How does a small protein grip a surface where greasy side chains and exposed backbone lie among charges of both signs? That is the problem posed by this largely helical site on competence protein ComFB from Spongiibacter.

Target sequence, possibly a single domain: MFLSEDVHNFMEALVEEEFSRRNLPSQYERSYLEDLFCLSLNALPAKYVRHALDMRMYMSPEERGELELQVRKAVENASEILRRDRRSENRDD

Starting minibinder, 87 residues: SEKKAAIKILKGLLTIVLQQKKLFYKLENSGKKSPSQIAEIEATIENAMVALHKAYKAAKKGDEKNYEKYLKKAIALIEKLKKLAAQ

This is the structural model for those sequences.
Amino acid sequence: MFLSEDVHNFMEALVEEEFSRRNLPSQYERSYLEDLFCLSLNALPAKYVRHALDMRMYMSPEERGELELQVRKAVENASEILRRDRRSENRDD
Amino acid sequence: SEKKAAIKILKGLLTIVLQQKKLFYKLENSGKKSPSQIAEIEATIENAMVALHKAYKAAKKGDEKNYEKYLKKAIALIEKLKKLAAQ
């Protein structure tokens, strides 16, 4: 399928920025980061674009702030879900 | 094509601001900057993003006066960002 190479979910870039803001890549293994990334993205409405940089130019400061807040909350919630799952898993051992 | 060239300049500057934002997160996480230094850097990044958006809107309308105004603001804020990061 070749269309998926040319159309992108802009929210992926925003989630990666939030990961960087929280310094998560230095604190967690890749498997945890992939789980967190998926959980975060699945809690966010997708925003498909052809060109992410163009979207950033077009987006008003207010729209950008709203999306960034949505992303921050989604990552926070996903982090809590994984924290509880790890406690549950360790207990069941 | 003048609009195309003007918008290309803005995209280049936006790329620089986004790169500075990534470096800023590393600085913030390093603990080397005070809370007031961090707040000033964050505000400068935001102000640069706003200036670039305003320059973009002006370019789309063919408003050369406001394009030049906000382009100059964005450049100054990017230079400020680089100085704040180096302190």
């Amino acid at each position: 399928m070749f269309l998926s190479e040319d159309v992108h979910n802009f929210m992926e870039a925003l989630v990666e920025e939030e990961f960087s803001r929280r310094n998560l890549p230095s604190q967690y293994e890749r498997s945890y980061l992939e789980d967190l990334f998926c959980l975060s993205l699945n809690a966010l409405p997708a925003k498909y674009v052809r060109h992410a940089l163009d979207m950033r130019m077009y987006m008003s400061p207010e729209e950008r702030g709203e999306l960034e807040l949505q992303v921050r909350k989604a990552v926070e919630n996903a982090s809590e879900i994984l924290r509880r799952d790890r406690r549950s898993e360790n207990r069941d051992d | 094509s003048e609009k195309k060239a003007a918008i290309k300049i803005l995209k280049g500057l936006l790329t620089i601001v986004l790169q500075q934002k990534k470096l800023f997160y590393k600085l913030e996480n390093s603990g080397k900057k005070s809370p007031s230094q961090i707040a000033e850097i964050e505000a400068t990044i935001e102000n640069a993003m706003v200036a670039l958006h305003k320059a973009y809107k002006a370019a789309k309308k063919g408003d050369e006066k406001n394009y030049e105004k906000y382009l100059k603001k964005a450049i100054a804020l990017i230079e400020k960002l680089k100085k704040l990061a180096a302190q």

Every structure and effect on binding here is a computed estimate, presumably reasonable but never measured. Each variant is made from the running best and compared with it.

## Variant 1

Problem: Lys21 in binder helix 1 forms salt bridges with target Glu17 and Glu68, Met49 in helix 2 rests on target Arg64, and Ala85 in helix 3 has no steady partner. What does p.Lys21Arg/p.Met49Phe/p.Ala85Ile do?

Solution: Predicted affinity rises, and this becomes the running best. Binder Arg21 keeps both bridges despite nearby target Arg56, Phe49 lies on target Arg64, and Ile85 stays uninvolved. Arginine may span two carboxylates better, but no single change can take the credit.

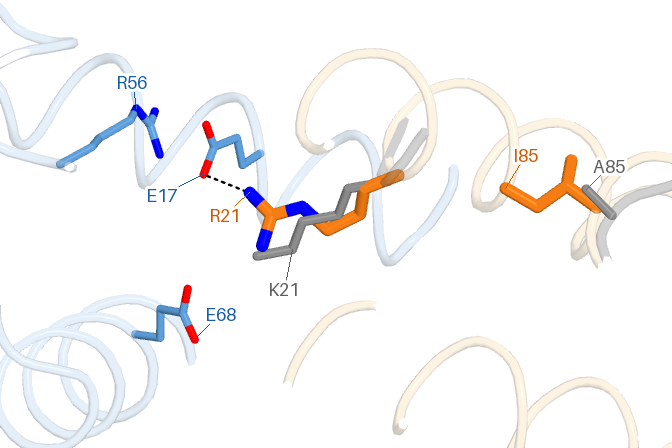
Changes p.Lys21Arg/p.Ala85Ile, old side chains gray and new orange, with target Glu17, Arg56 and Glu68 in blue. The close-ups each come from a single predicted structure, whose polar contacts are dashed; the text goes by what most predictions agree on, which may be fewer bonds.

## Variant 2

Problem: Tyr25 in helix 1 lies against target Ser20 and Arg21. How does p.Tyr25Trp fare?

Solution: The modelled interaction gets stronger, and the change is kept. Trp25 retains both partners and reaches target Glu17, while binder Lys11 gains target Met57. The larger ring probably covers more surface.

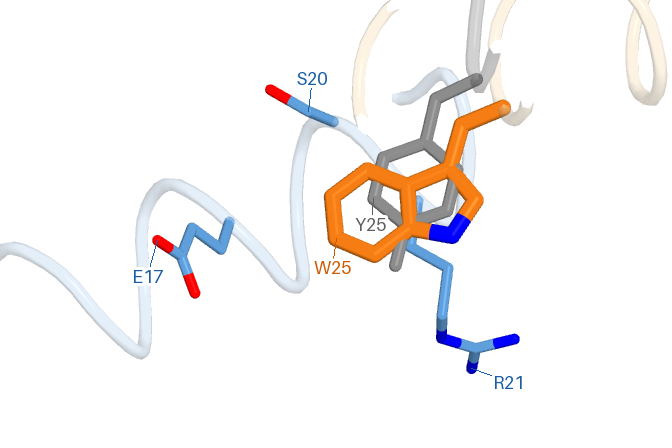
Change p.Tyr25Trp with target Glu17, Ser20 and Arg21.

## Variant 3

Problem: Binder His53 hydrogen-bonds to the backbone of target Met57 and Met59 and touches Ser60 and Pro61. Binder Leu18 meets target Arg56, Val50 meets target Pro61, and Tyr56 meets target Met57 and Tyr58. What follows from p.Leu18Ile/p.Val50Tyr/p.His53Asn/p.Tyr56Trp?

Solution: Predicted affinity falls sharply. Ile18 and Tyr50 keep their partners, and Trp56 adds target Asp54. Asn53 preserves the hydrogen bonds but loses the packing, so histidine's ring may matter, although the other changes could share the blame.

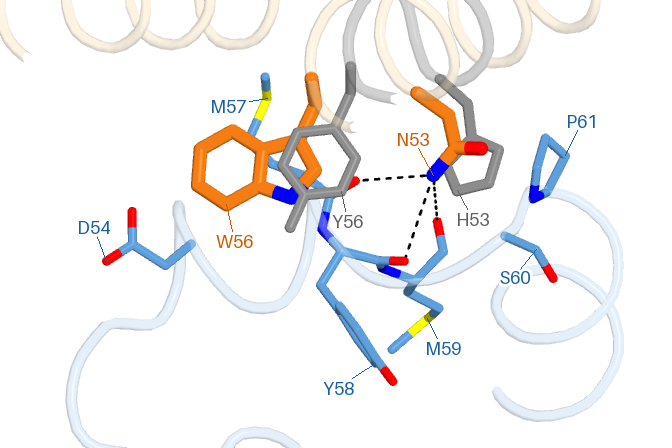
Changes p.His53Asn/p.Tyr56Trp with target Asp54 and Met57 through Pro61.

## Variant 4

Problem: In helix 1, Thr15 grazes target Leu53, Arg21 pairs with the two target glutamates, and Trp25 covers target Glu17, Ser20 and Arg21. What about p.Thr15Trp/p.Arg21Tyr/p.Trp25Ala?

Solution: It ranks far lower, and the binder cannot be placed reliably. Removing both the charge and the broad ring plausibly leaves helix 1 poorly anchored.

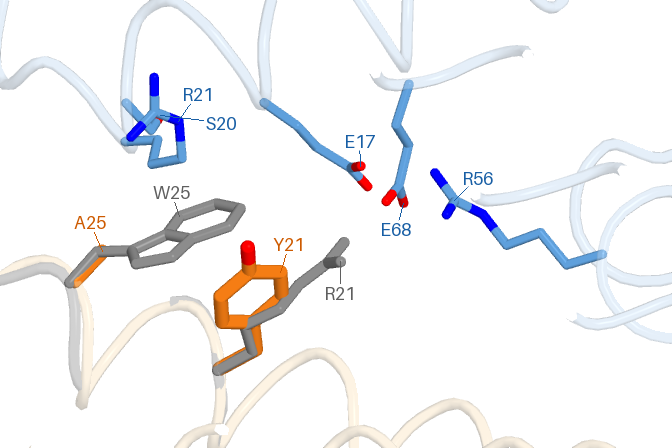
Changes p.Arg21Tyr/p.Trp25Ala laid onto the earlier pose, with target Glu17, Ser20, Arg21 and Glu68.

## Variant 5

Problem: Binder Lys11 pairs with target Asp54 and, like binder Leu14, touches target Leu53 and Met57. Leu14 and Leu18 meet target Arg56, while Asn29 engages target Asn23 and the target's Arg21 backbone. Where does p.Lys11Arg/p.Leu14Phe/p.Leu18Asn/p.Asn29Ser rank?

Solution: It ranks much lower. Arg11 keeps only the salt bridge, Phe14 loses target Leu53, and Asn18 and Ser29 hardly reach the target. Thinner packing along helix 1 is the likely cost.

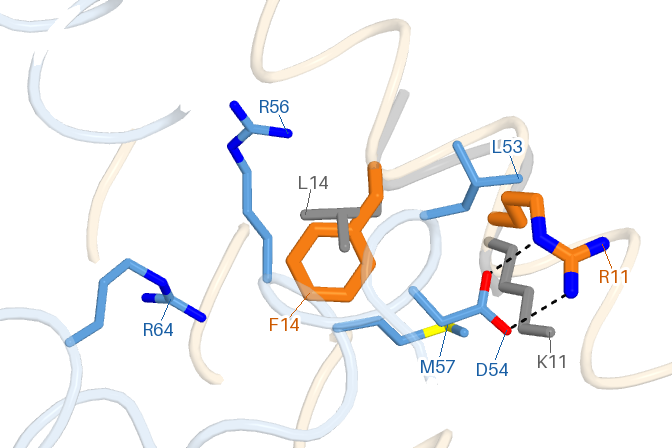
Changes p.Lys11Arg/p.Leu14Phe with target Leu53, Asp54, Arg56 and Met57.

## Variant 6

Problem: Binder Arg21 bridges the target glutamates, while Val50 and Tyr56 in helix 2 cover target Pro61, Met57 and Tyr58. What happens with p.Arg21Phe/p.Val50Phe/p.Tyr56Gln?

Solution: Predicted affinity is far lower, with no dependable arrangement of the complex. Phenylalanine cannot form salt bridges and glutamine offers less nonpolar surface than tyrosine; either may contribute.

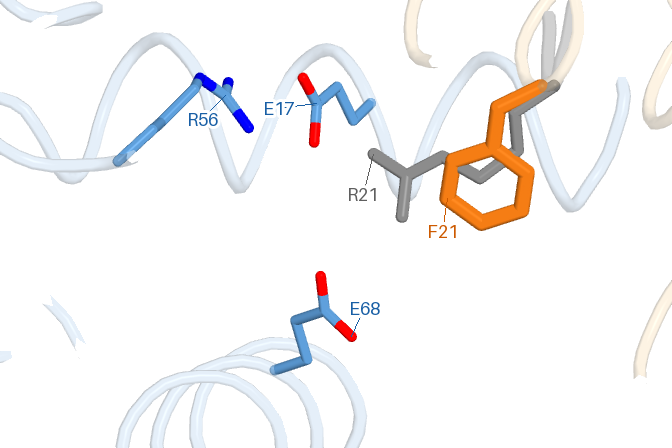
Change p.Arg21Phe laid onto the earlier pose, with target Glu17, Arg56 and Glu68.

## Variant 7

Problem: Binder Lys11 engages target Leu53, Asp54 and Met57, Lys22 brushes target Ser20, and Tyr56 rests on target Met57 and Tyr58. How does p.Lys11Pro/p.Lys22Arg/p.Tyr56Val compare?

Solution: The modelled interaction gets weaker. Arg22 hydrogen-bonds to target Ser20 and Val56 keeps both partners, but Pro11 retains only target Leu53. Proline forfeits the salt bridge and, lacking a backbone amide hydrogen, may also disturb helix 1.

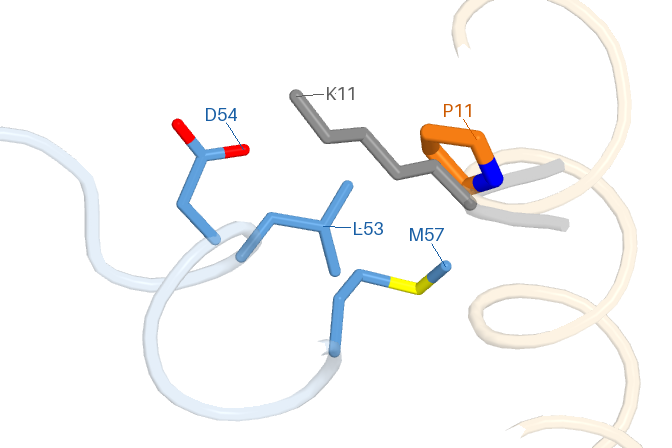
Change p.Lys11Pro with target Leu53, Asp54 and Met57.

## Variant 8

Problem: Glu28 in helix 1 has no lasting target contact. What does p.Glu28Asp do?

Solution: Predicted affinity is about the same, and the running best stands. Asp28 also lacks a partner, so shortening this acid presumably matters little.

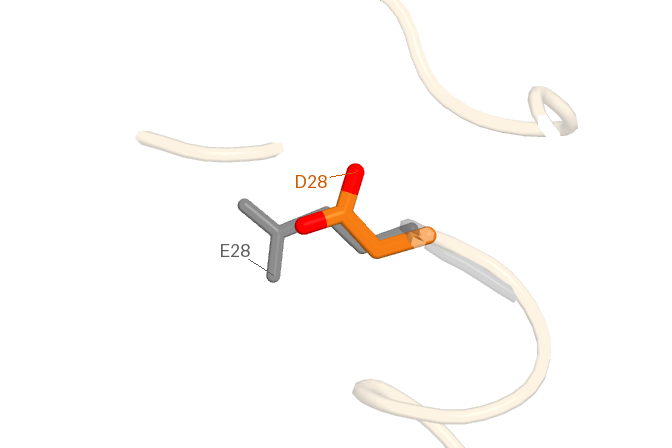
Change p.Glu28Asp, with no target residue close enough to draw.

## Variant 9

Problem: Binder Leu14 and Leu18 together cover target Leu53, Arg56 and Met57, Lys22 skims target Ser20, and Val50 meets target Pro61. What comes of p.Leu14Ala/p.Leu18Gly/p.Lys22Leu/p.Val50Lys?

Solution: The set is predicted to diminish binding greatly, and no trustworthy placement emerges. Trimming the leucines probably removes useful nonpolar surface, and glycine may loosen the helix.

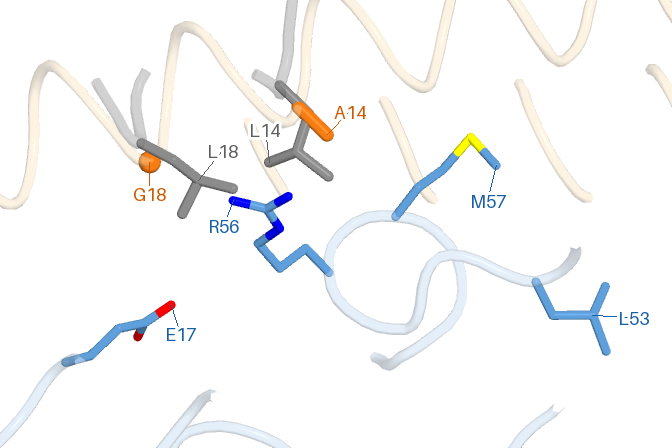
Changes p.Leu14Ala/p.Leu18Gly with target Glu17, Leu53, Arg56 and Met57.

## Variant 10

Problem: In helix 2, Glu46 forms a salt bridge with target Arg64 and Phe49 leans on it; binder Lys22 grazes target Ser20. How does p.Lys22Ser/p.Glu46Asn/p.Phe49Leu fare?

Solution: Predicted affinity falls. Ser22 has no steady partner, while Asn46 hydrogen-bonds to target Arg64 and Leu49 still touches it. A neutral amide and a smaller side chain may hold arginine less well than an acid and a ring.

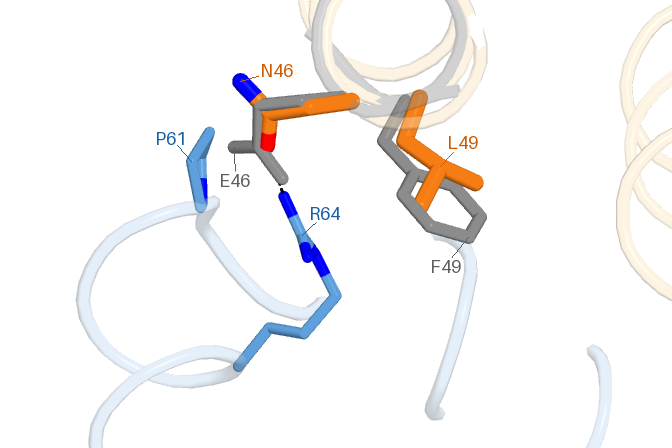
Changes p.Glu46Asn/p.Phe49Leu with target Pro61 and Arg64.

## Variant 11

Problem: Binder Lys11 pairs with target Asp54, His53 bonds to the target backbone, and Tyr56 covers target Met57 and Tyr58. What is the effect of p.Lys11Thr/p.His53Glu/p.Tyr56Phe?

Solution: The modelled interaction gets much weaker, and its geometry is uncertain. Threonine cannot keep the salt bridge, and a charged glutamate cannot donate hydrogen bonds to backbone carbonyls, two plausible causes.

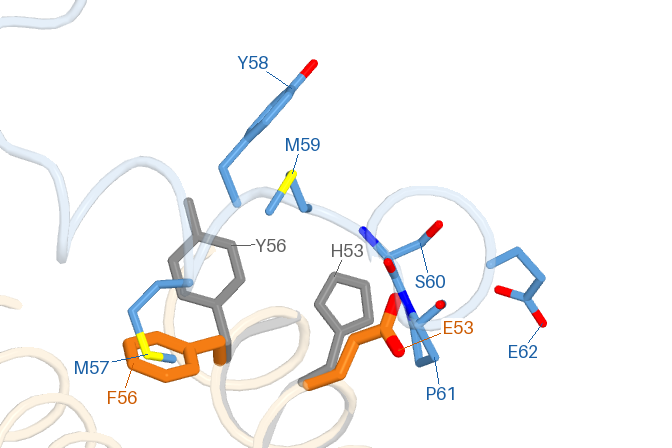
Changes p.His53Glu/p.Tyr56Phe laid onto the earlier pose, with target Met57 through Glu62.

## Variant 12

Problem: Binder Leu14 touches target Leu53, Arg56 and Met57. Binder Arg21 bridges the glutamates, Lys22 brushes target Ser20, and Phe49 meets target Arg64. What about p.Leu14Phe/p.Arg21Lys/p.Lys22Leu/p.Phe49Tyr?

Solution: Predicted affinity is much lower. Lys21 keeps the bridges, Tyr49 keeps its partner, and Leu22 makes only glancing contact. Phe14 retains just target Met57, which binder Leu10 loses. Both variants with Phe14 shed packing, suggesting a poor fit, though neither isolates it.

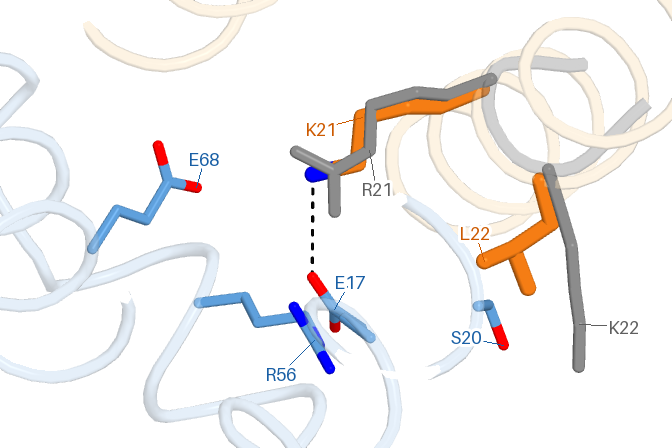
Changes p.Arg21Lys/p.Lys22Leu with target Glu17, Ser20, Arg56 and Glu68.

## Variant 13

Problem: Binder Leu14 and Leu18 share target Arg56, and His53 holds the backbone of target Met57 and Met59. Where does p.Leu14Trp/p.Leu18Trp/p.His53Leu land?

Solution: It ranks far lower, without a credible bound position. The tryptophans may crowd the interface, and leucine's side chain cannot replace histidine's hydrogen bonds.

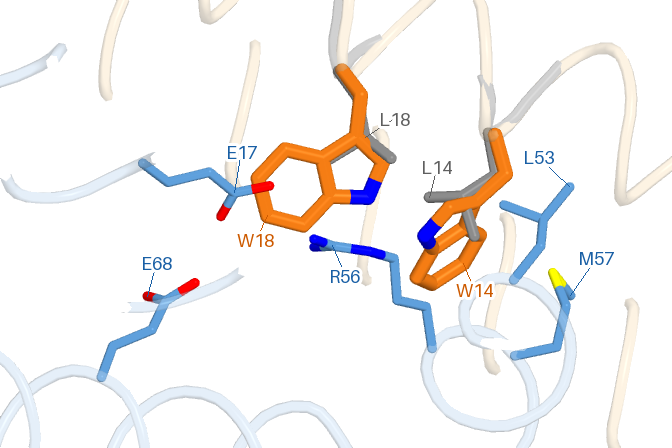
Changes p.Leu14Trp/p.Leu18Trp laid onto the earlier pose, with target Leu53, Arg56 and Met57.

## Variant 14

Problem: Binder Thr15 only grazes target Leu53. Ile9 and Glu28 in helix 1 and Ile78 in helix 3 have no steady target partners. What does p.Ile9Glu/p.Thr15Ile/p.Glu28Asp/p.Ile78Val do?

Solution: The combination is predicted to boost binding, and all four changes carry forward. Only Ile15 makes steady contact, settling against target Leu53. Elsewhere, binder His53 adds a hydrogen bond to the backbone of target Tyr58, Tyr56 touches and hydrogen-bonds to target Asp54, and Lys11 loses target Met57. A better nonpolar match at position 15 is a likely, but unisolated, cause.

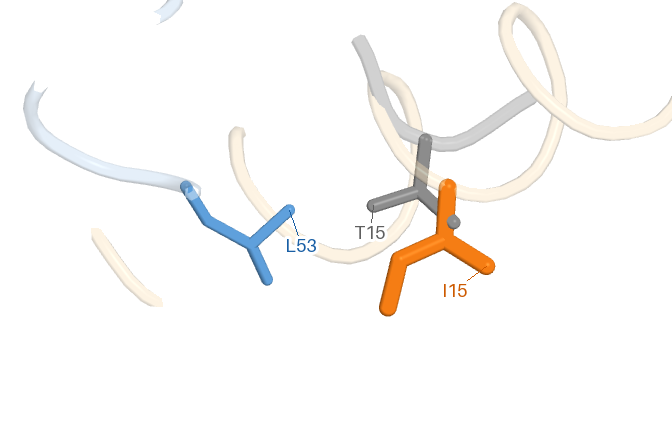
Change p.Thr15Ile with target Leu53.

## Variant 15

Problem: Binder Lys22 and Leu52 skim target Ser20 and Met57 respectively, Val50 meets target Pro61, and Tyr56 engages target Asp54, Met57 and Tyr58. What follows from p.Lys22Arg/p.Val50Thr/p.Leu52Phe/p.Tyr56Arg?

Solution: Predicted affinity falls steeply. Binder Arg22 hydrogen-bonds to target Ser20, and Thr50 and Phe52 keep the old contacts. Binder Arg56 loses target Asp54 despite their opposite charges, so tyrosine's shape may suit this spot better.

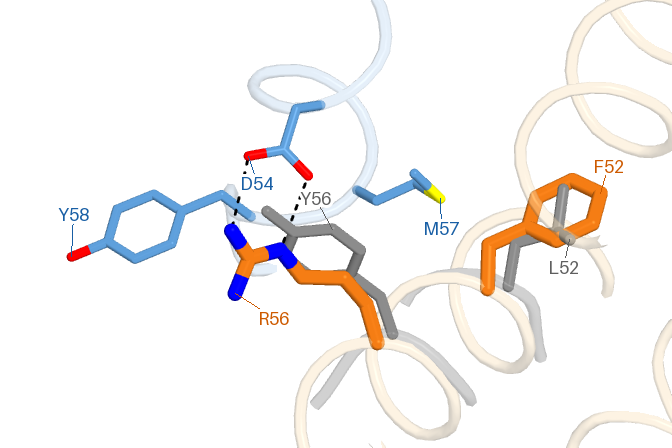
Changes p.Leu52Phe/p.Tyr56Arg with target Asp54, Met57 and Tyr58.

## Variant 16

Problem: Binder Ile7 brushes target Asp54, Ile15 meets target Leu53, Trp25 covers target Glu17, Ser20 and Arg21, and Phe49 meets target Arg64. How does p.Ile7Ala/p.Ile15Val/p.Trp25Glu/p.Phe49Trp compare?

Solution: The modelled interaction gets far weaker. Val15 and Trp49 keep their partners, and Ala7 has none. Glu25 hydrogen-bonds to target Ser20 and touches target Arg21 but loses Glu17, while binder Asn29, His53 and Tyr56 each lose a hydrogen bond. Replacing a ring with an acid near target Glu17 may unsettle the interface.

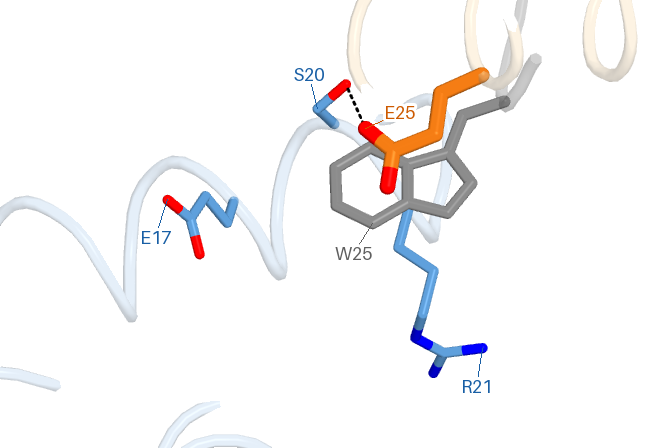
Change p.Trp25Glu with target Glu17, Ser20 and Arg21.

## Variant 17

Problem: Ile7, early in helix 1, lightly touches target Asp54. What happens with p.Ile7Phe?

Solution: Predicted affinity is lower. Phe7 and Lys11 both gain target Met57, but binder Tyr56 loses target Asp54, and His53 loses its bond to target Tyr58. The ring seems to buy its contact at the expense of helix 2.

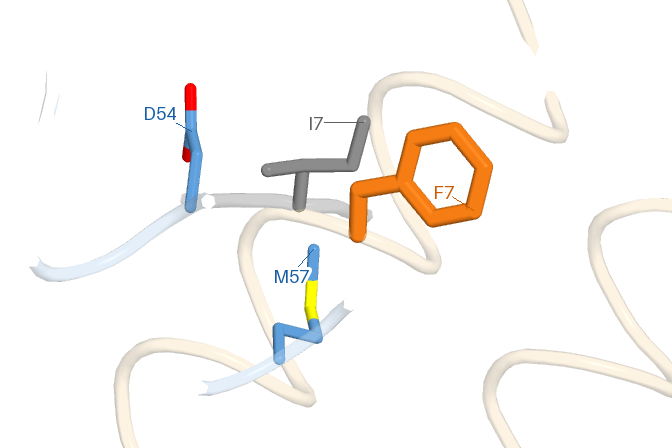
Change p.Ile7Phe with target Asp54 and Met57.

## Variant 18

Problem: Binder Arg21, Trp25 and Asn29 together engage target Glu17, Ser20, Arg21, Asn23 and Glu68, while binder Leu52 grazes target Met57. What comes of p.Arg21Ile/p.Trp25Asp/p.Asn29Asp/p.Leu52Asn?

Solution: This is predicted to diminish binding severely, leaving the docking unresolved. Removing a positive charge and a ring while adding acids probably suits the target's glutamates poorly.

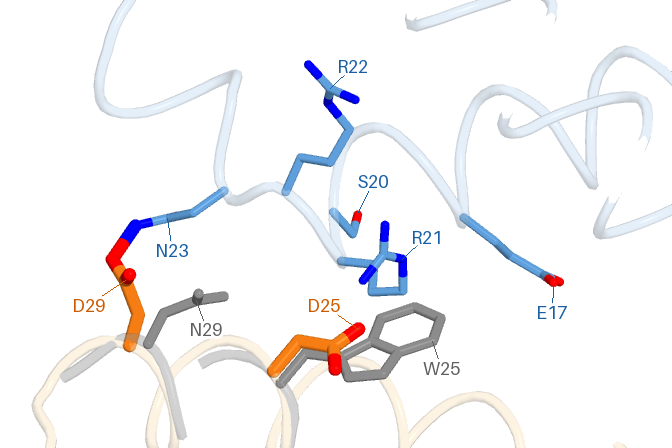
Changes p.Trp25Asp/p.Asn29Asp with target Glu17 and Ser20 through Asn23.

## Variant 19

Problem: Binder Trp25 lies across target Glu17, Ser20 and Arg21. How does p.Trp25Phe fare?

Solution: Predicted affinity falls. Like the original tyrosine, Phe25 touches target Ser20 and Arg21 but misses Glu17. The reach of tryptophan's double ring appears to matter beyond aromatic character alone.

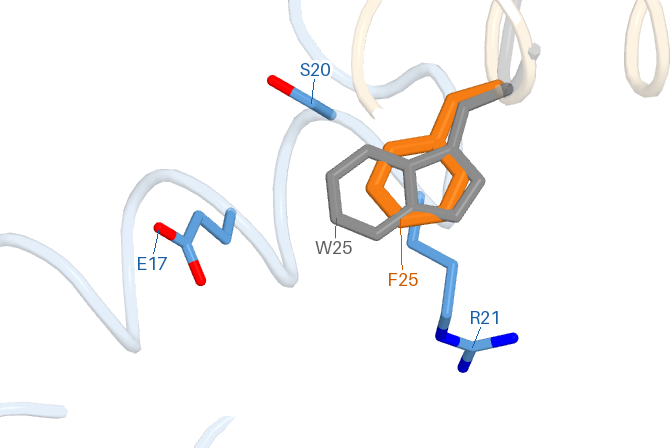
Change p.Trp25Phe with target Glu17, Ser20 and Arg21.

## What the target wants

The overall best is variant 14, which combines p.Ile9Glu/p.Thr15Ile/p.Lys21Arg/p.Tyr25Trp/p.Glu28Asp/p.Met49Phe/p.Ile78Val/p.Ala85Ile. Its predicted affinity is far higher than that of the starting design, and its interface is modelled with confidence.

Final sequence: SEKKAAIKELKGLLIIVLQQRKLFWKLDNSGKKSPSQIAEIEATIENAFVALHKAYKAAKKGDEKNYEKYLKKAIALVEKLKKLIAQ

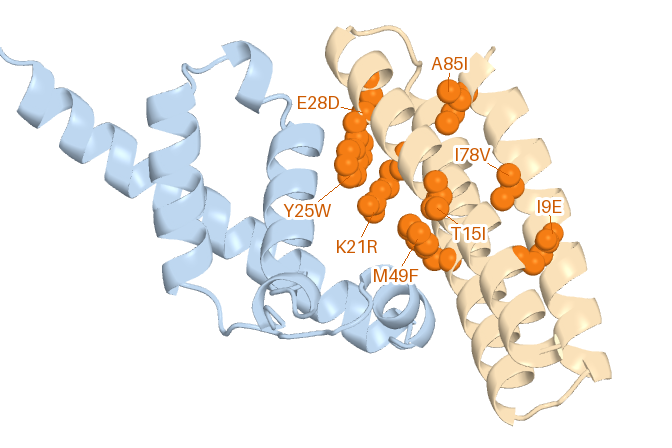
The final complex, target pale blue and binder pale orange, with side chains that differ from the start as orange spheres.

On binder helix 1, the predictions favor aliphatic side chains at 10, 14, 15 and 18 against target Leu53, Arg56 and Met57. Positive charges flank them, with Lys11 facing target Asp54 and binder Arg21 facing target Glu17 and Glu68. Tryptophan at 25 is the best-isolated preference, and Asn29 extends the interface to target Asn23.

On helix 2, they favor an acid at 46 and phenylalanine at 49 around target Arg64, valine at 50 on target Pro61, histidine at 53 for backbone hydrogen bonds and packing, and tyrosine at 56 against target Asp54, Met57 and Tyr58.

The predictions disfavor phenylalanine at 7 and smaller rings at 25. More tentatively, since these changes come in groups, they argue against proline at 11, aromatic or tiny residues at 14 and 18, losing the charge at 21 or 46, and replacing the binder's His53 or Tyr56.